# Nanobody replacements against UPF0235 protein CL469_00980

The target was UPF0235 protein CL469_00980 from an Acidimicrobiaceae bacterium.

Target sequence: MENSCIIEARVIPRAQEQKILLQGEIIKIRITEAPVGGRGNESVCRILAKSLKIPKYLISIRSGHKSKKKRVLIEGLSEHEVKKRLSKLAD

Starting nanobody, numbered sequentially along the chain: EVQLVESGGGLVQTGGSLRLSCTASGSLSNFFGMGWYRQVPGTQYELVAGITSSGRISYEDSVKGRFTISRDNAKNTLYLQMNSLKPEDTGMYYCAGFLRSTLTMSWGQGTQVTVSS

This is the structural model for those sequences.
């Protein structure tokens, strides 16, 4: 039995601060870097790991490496658990 | 509750090697993944190397090619082979794993690594 999910993240680049927001069903990730290249993708993974309180090595970009719309694999959490943890941070 | 105990830290010269060990009180299958973290004084904890239950490995860029993570499931032990050590590698090294049962991290108490010039 595998407890994992793929989420779609909408990246908002060149923001003033790094932040993650759950707006309805959309996971938005603000980064200070450009949306493409290694540094931006690394920031997406780092922010998700911090927000979800899981190790970064359980998070990987599956598609959209060069896009603001990224599909991200989260190992160890279901999509329900991911959104639950992100909802707690919105407060 | 699975306990993690690190060993193998110490003082070593620049260019030297150390092998860290982390022994779990139970099966490593209790974790989705395990890793080594370090804290240099005045900084946040950083992941140095991680390995998932399926065997996927990742390294922090500054240690790639110098450090090797591995595990021995029969001995319930995680390893970090550290070669070509630099003064910048000095810090407290922690073993940690993400528990399947609680969906939280379990941490060891740490082992000091000091790299002299």
């Amino acid at each position: 039995m595998e407890n994992s999910c793929i989420i779609e993240a909408r990246v908002i680049p060149r923001a003033q601060e790094q932040k993650i927001l759950l707006q309805g069903e959309i996971i938005k990730i603000r980064i200070t870097e450009a949306p493409v290249g290694g540094r931006g993708n690394e920031s997406v993974c780092r922010i998700l790991a911090k927000s979800l309180k899981i190790p970064k090595y359980l998070i990987s970009i599956r598609s959209g490496h060069k896009s603001k719309k990224k599909r991200v694999l989260i190992e160890g959490l279901s999509e329900h658990e991911v959104k639950k943890r992100l909802s707690k941070l919105a407060d | 509750e699975v306990q993690l105990v690190e060993s193998g830290g110490g003082l070593v010269q620049t260019g030297g090697s150390l092998r860290l060990s982390c022994t779990a009180s139970g099966s490593l299958s209790n974790f989705f993944g395990m890793g080594w973290y370090r804290q240099v004084p005045g900084t946040q904890y950083e992941l140095v190397a991680g390995i998932t239950s399926s065997g996927r490995i990742s390294y922090e860029d500054s240690v790639k090619g110098r450090f090797t993570i591995s595990r021995d499931n029969a001995k319930n032990t995680l390893y970090l082979q550290m070669n070509s050590l630099k003064p910048e590698d000095t810090g407290m090294y922690y073993c940690a794993g993400f528990l399947r049962s609680t969906l939280t991290m379990s941490w060891g108490q740490g082992t000091q690594v000091t790299v002299s010039s």

All structures and binding outcomes were predicted from modeled complexes rather than measured.

## G35A+T52S

In the starting binder, the first baseline, G35 in CDR1 grazed target Y57, and T52 in CDR2 grazed target Y57, L58 and E75. The G35A+T52S mutant lost predicted affinity. It had no reliable pose, so contacts could not explain the loss, and neither replacement could be singled out.

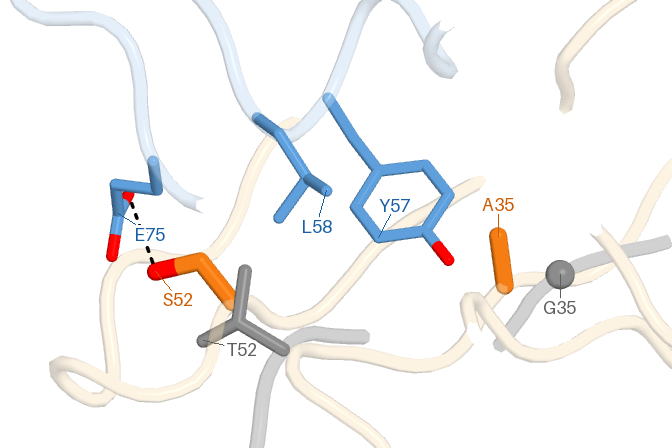
G35A+T52S near target Y57, L58 and E75, with old side chains gray, new ones orange and target residues blue. Each close-up shows one of several predicted models, with close polar atoms joined by dashes; the text goes by what most predictions agree on, which may be fewer bonds.

## F98R

Binder F98 in CDR3 rested against target I54, P55, L58 and G76. Once F98R was introduced, the modeled interaction weakened sharply. No dependable pose emerged, but a charged arginine was probably a poor partner for this nonpolar patch.

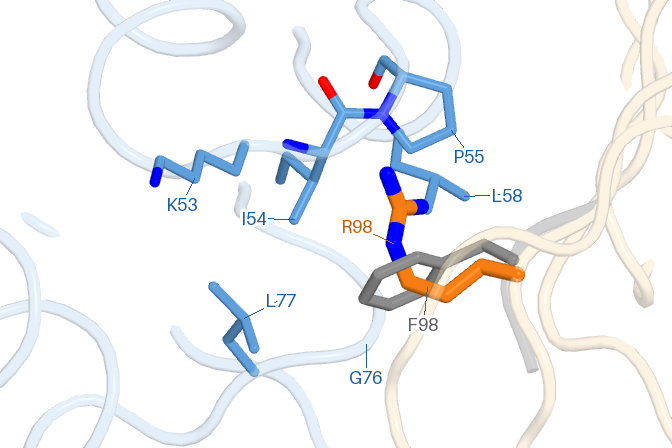
F98R laid onto the baseline pose, beside target I54, P55, L58 and G76.

## G35D+L103P

Binder G35 lay just within reach of target Y57. In CDR3, L103 contacted target L77 and E81, and its backbone hydrogen-bonded to target R85. Given G35D+L103P, the model expected greatly diminished binding. The mutant could not be placed with confidence. Aspartate may have put a charge in a tight space, or proline may have distorted the loop.

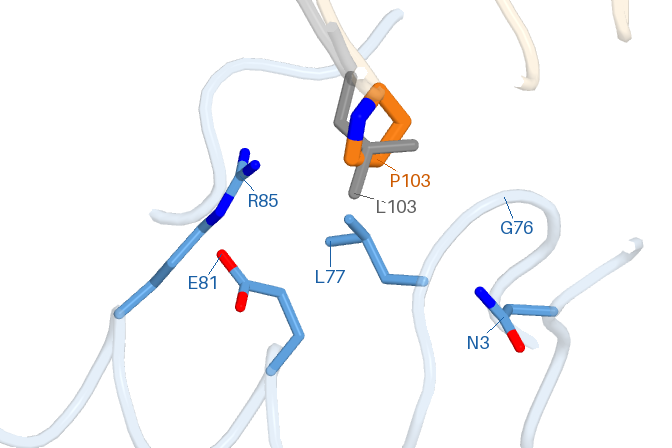
L103P beside target L77, E81 and R85.

## M34I

The backbone of binder M34, in CDR1, hydrogen-bonded to target Y57. Carrying M34I, the binder formed a stronger predicted interaction than the baseline and took its place. I34 kept the same bond, so the contacts did not explain the gain. Its branched side chain may have steadied the backbone.

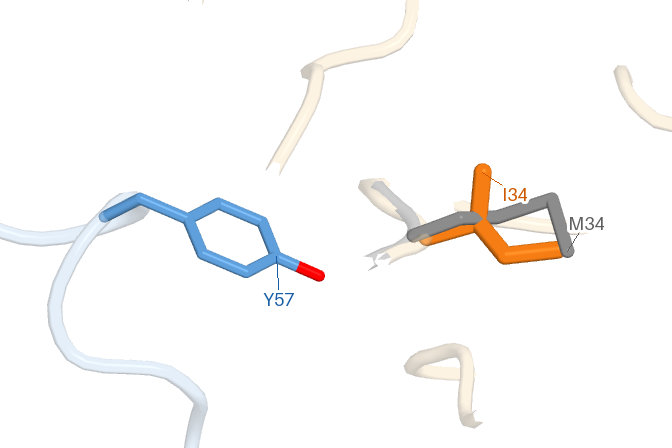
M34I beside target Y57.

## G33Y+L103T

Binder G33 in CDR1 made a backbone hydrogen bond to target Y57, while L103 met target L77, E81 and R85. The G33Y+L103T mutant showed much poorer predicted binding. Its pose was uncertain. Tyrosine may not have fitted where glycine sat, and threonine offered less nonpolar surface than leucine.

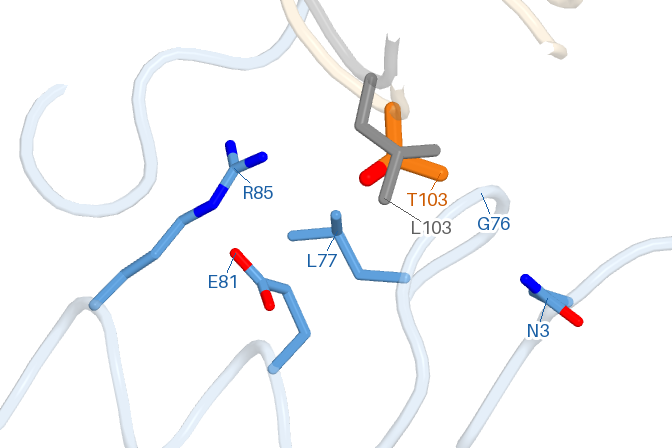
L103T near target G76, L77, E81 and R85.

## S58I+A96Y

Binder S58 in CDR2 and A96 in CDR3 each brushed target Y57. The S58I+A96Y mutant was predicted to lose affinity. I58 now leaned on target Y57, and Y96 met target P55 and bonded to Y57 through its backbone. Binder G35 also gained a backbone hydrogen bond to Y57, while binder Y37 touched that tyrosine and bonded to the backbone of target K56. The added contacts did not account for the loss, though accommodating the bulky Y96 may have caused strain.

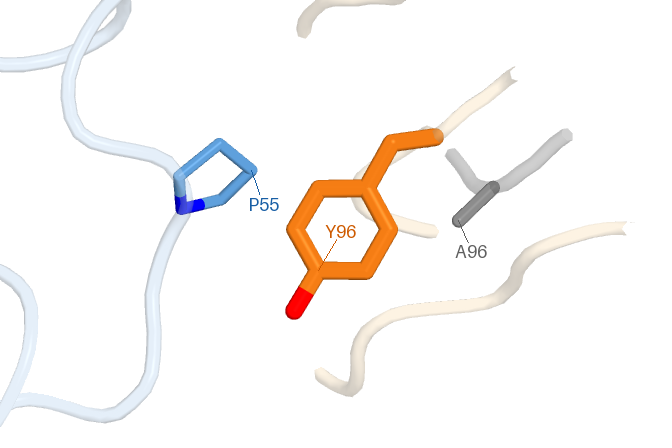
A96Y beside target P55.

## L103F

Binder L103 sat against target L77 and E81, with its backbone bonded to target R85. Once L103F was introduced, the computed interaction became far weaker. There was no trustworthy pose to inspect. The larger, stiffer ring possibly did not fit among the binder's loops as they then stood.

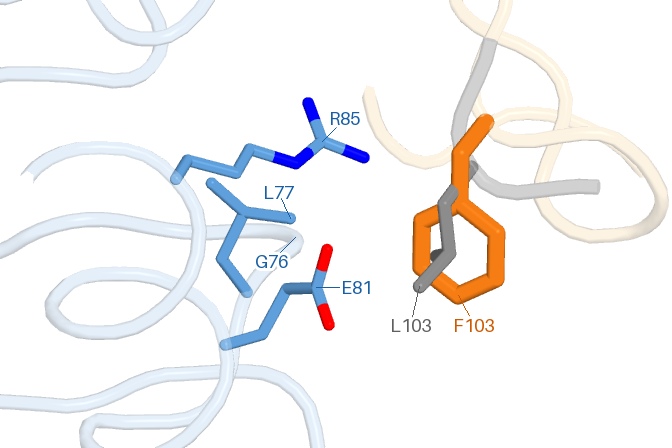
L103F near target G76, L77, E81 and R85.

## G50T+L103M

Binder G50 in CDR2 skimmed target Y57, and L103 engaged target L77, E81 and R85. Given G50T+L103M, the model expected diminished binding. T50 pressed against target Y57, but M103 made only glancing contacts. Binder T52 and S54 gained hydrogen bonds to target E75. Meanwhile, binder I34 lost its bond to target Y57, and binder F98 and M105 lost their packing against target G76 and P55, respectively. The binder seemed to have shifted, giving up more than it gained.

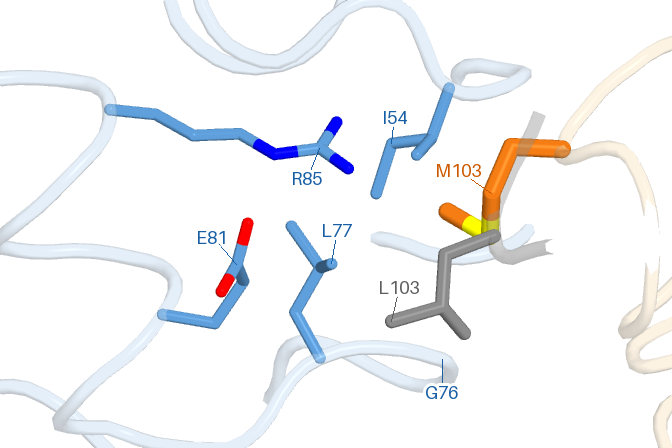
L103M among target I54, G76, L77, E81 and R85.

## S58R+F98P

Binder S58 lightly touched target Y57, and F98 covered target I54, P55, L58, G76 and L77. Carrying S58R+F98P, the binder formed a far weaker modeled interaction than the baseline. No convincing pose was found. Losing the aromatic ring and constraining CDR3 was a plausible cause, although R58 could have contributed.

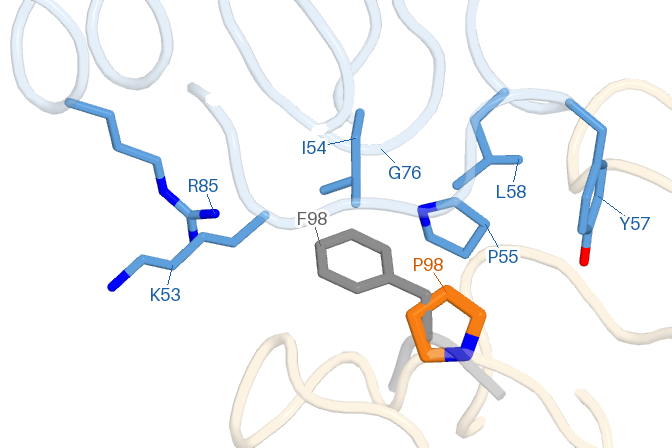
F98P near target I54, P55, L58 and G76.

## S58D+F98R

Binder S58 lay at the edge of target Y57, and F98 lay on the nonpolar patch around target P55. The S58D+F98R mutant showed much poorer computed binding. Its placement was unreliable. F98R alone had been very costly in the starting design, so it probably sufficed here, leaving the effect of S58D unknown.

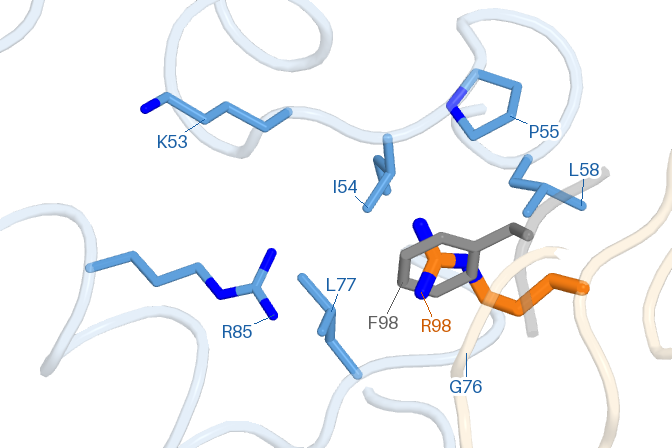
F98R near target I54, P55, L58 and L77.

## F32I+L103F

Binder F32 in CDR1 contacted target N3 and G76, and L103 contacted target L77, E81 and R85. The F32I+L103F mutant gained predicted affinity and became the baseline, with M34I retained.

I32 settled against target L58, E75 and G76, and F103 against target I54, L77 and R85. Binder T52 gained packing and a hydrogen bond with target E75, and binder S53 bonded to target E2. Binder F98 lost its packing against target G76, as did binder M105 against target P55.

Because L103F alone had fared badly on the same baseline, F32I made the difference in this pairing. A smaller residue at binder position 32 may have let the loops seat the new ring. F32I was not tested alone.

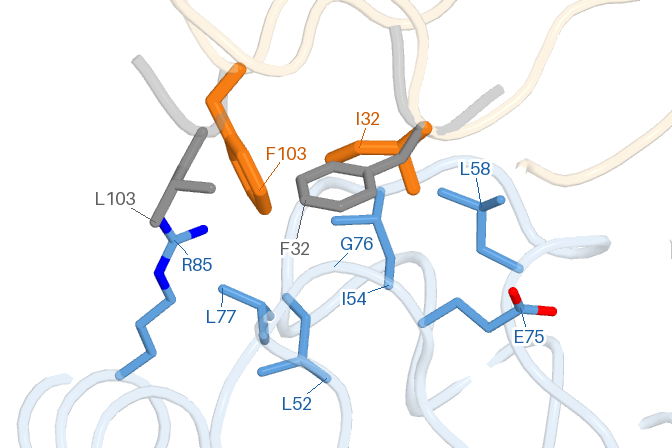
F32I+L103F among target I54, L58, E75, G76, L77 and R85.

## I32H+F103Y

Binder I32 touched target L58, E75 and G76, while F103 touched target I54, L77 and R85. Once I32H+F103Y was introduced, the predicted interaction weakened greatly. The pose was left unresolved. Both replacements added polar groups at largely nonpolar contacts, where burying either could have been costly.

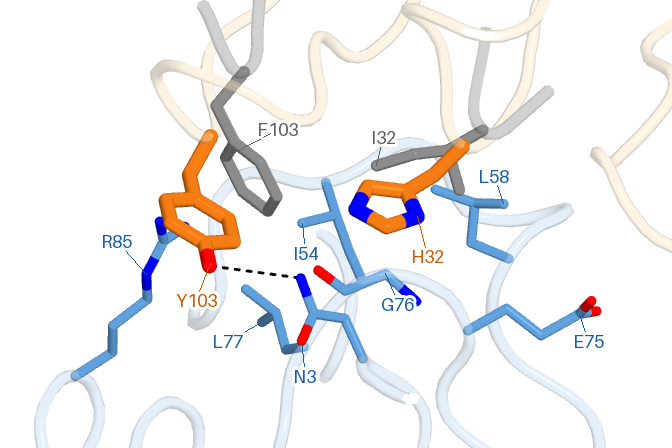
I32H+F103Y among target I54, L58, E75, L77 and R85.

## G35A+S58T

Binder G35 and S58 both made only marginal contact with target Y57. Given G35A+S58T, the model expected improved binding, and both replacements joined the baseline. A35 and T58 each fitted against Y57, suggesting that the added methyl groups filled small gaps around its ring. Their separate shares were unknown. The earlier loss with G35A could have reflected its partner, T52S, or the different background.

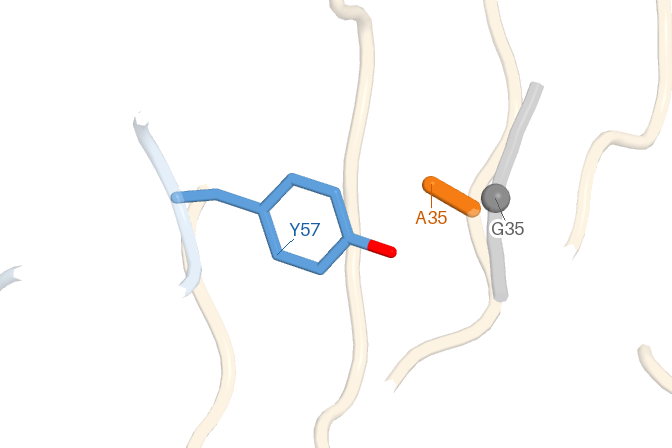
G35A beside target Y57.

## R56S

Binder R56 in CDR2 formed a salt bridge with target E75 and hydrogen-bonded to the backbone of target Y57, while lying close to the like-charged target R62. Carrying R56S, the binder formed a weaker predicted interaction than the baseline. S56 scarcely reached target R62 and E75. The lost bonds apparently outweighed any relief from repulsion.

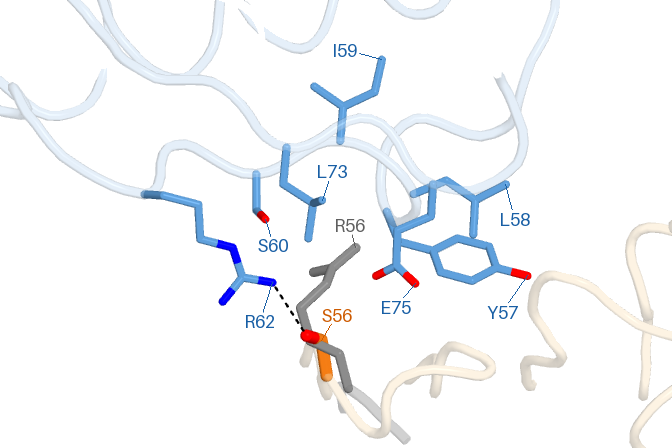
R56S near target Y57, R62 and E75.

## F98S

Binder F98 lay across target I54, P55 and L58. The F98S mutant showed far poorer modeled binding. S98 kept only the P55 contact, and binder F103 also lost its packing against target I54. Serine was probably too small and polar to cover the patch, and the ring may also have helped position F103.

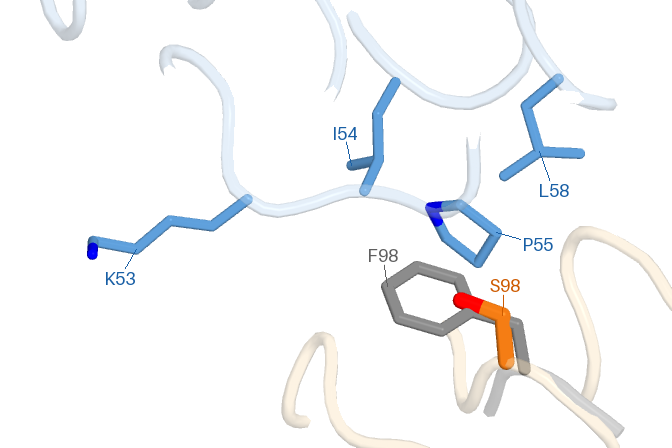
F98S near target K53, I54, P55 and L58.

## A35R+R56S

Binder A35 nestled against target Y57, and R56 bonded to target E75 and the Y57 backbone. The A35R+R56S mutant suffered a large loss of predicted affinity. It yielded no credible pose. The loss exceeded that of R56S alone, suggesting that arginine did further harm in the small space beside the target tyrosine.

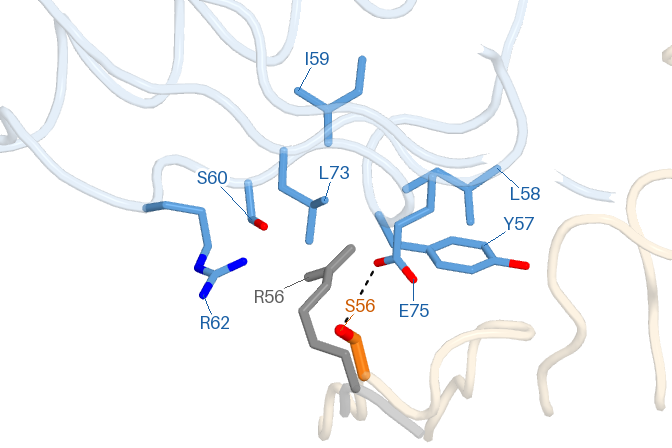
R56S near target Y57, S60, R62 and E75.

## I34N+F98I

Binder I34 bonded through its backbone to target Y57, and F98 covered target I54, P55 and L58. Once I34N+F98I was introduced, the computed interaction weakened severely. N34 preserved the backbone bond, while I98 reached target P55 and L58 but no longer I54. Reduced coverage of the patch, a polar side chain unsettling CDR1, or both could have been responsible.

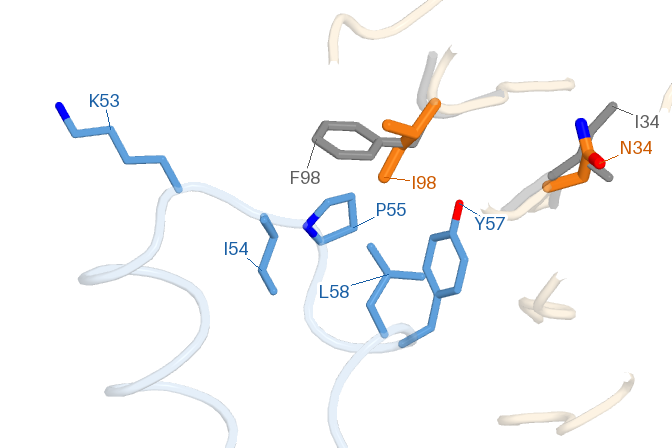
I34N+F98I near target I54, P55, Y57 and L58.

## Final design: F32I+M34I+G35A+S58T+L103F

The best design was predicted to bind far better than the start, with moderate confidence in its modeled interface.

Final sequence: EVQLVESGGGLVQTGGSLRLSCTASGSLSNFIGIAWYRQVPGTQYELVAGITSSGRITYEDSVKGRFTISRDNAKNTLYLQMNSLKPEDTGMYYCAGFLRSTFTMSWGQGTQVTVSS

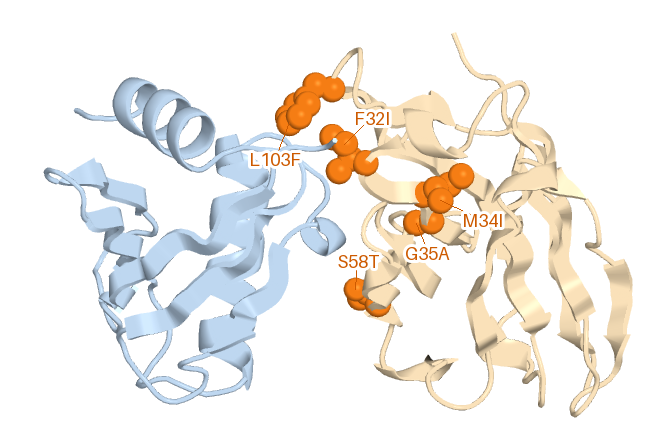
The final complex, with the target pale blue, the binder pale orange and side chains differing from the start as orange spheres.

## What the predictions favored

The predictions favored a close fit around target Y57. Binder G33 and I34 supplied backbone hydrogen bonds, while A35, framework L47, T52 and T58 packed around it. Isoleucine outperformed methionine at binder position 34, and modest growth at 35 and 58 helped in combination.

The target's nonpolar surface at I54, P55, L58 and L77 was best covered by binder F98 and F103. Every mutant lacking F98 fared much worse, whereas F103 was favored only alongside the smaller, nonpolar I32.

The target's acidic residues suited positive or hydroxyl-bearing partners. Binder R56 formed a salt bridge with target E75, binder T52 and S54 hydrogen-bonded to the same glutamate, and binder S53 reached target E2.

The predictions argued against replacing binder F98, shortening R56 to serine, or combining F32 with F103. Mutants with paired replacements also cautioned, less directly, against charge at binder position 35, bulk at 33 or 96, and polar side chains at 32, 34 or 103. Added contacts alone did not ensure better predicted binding.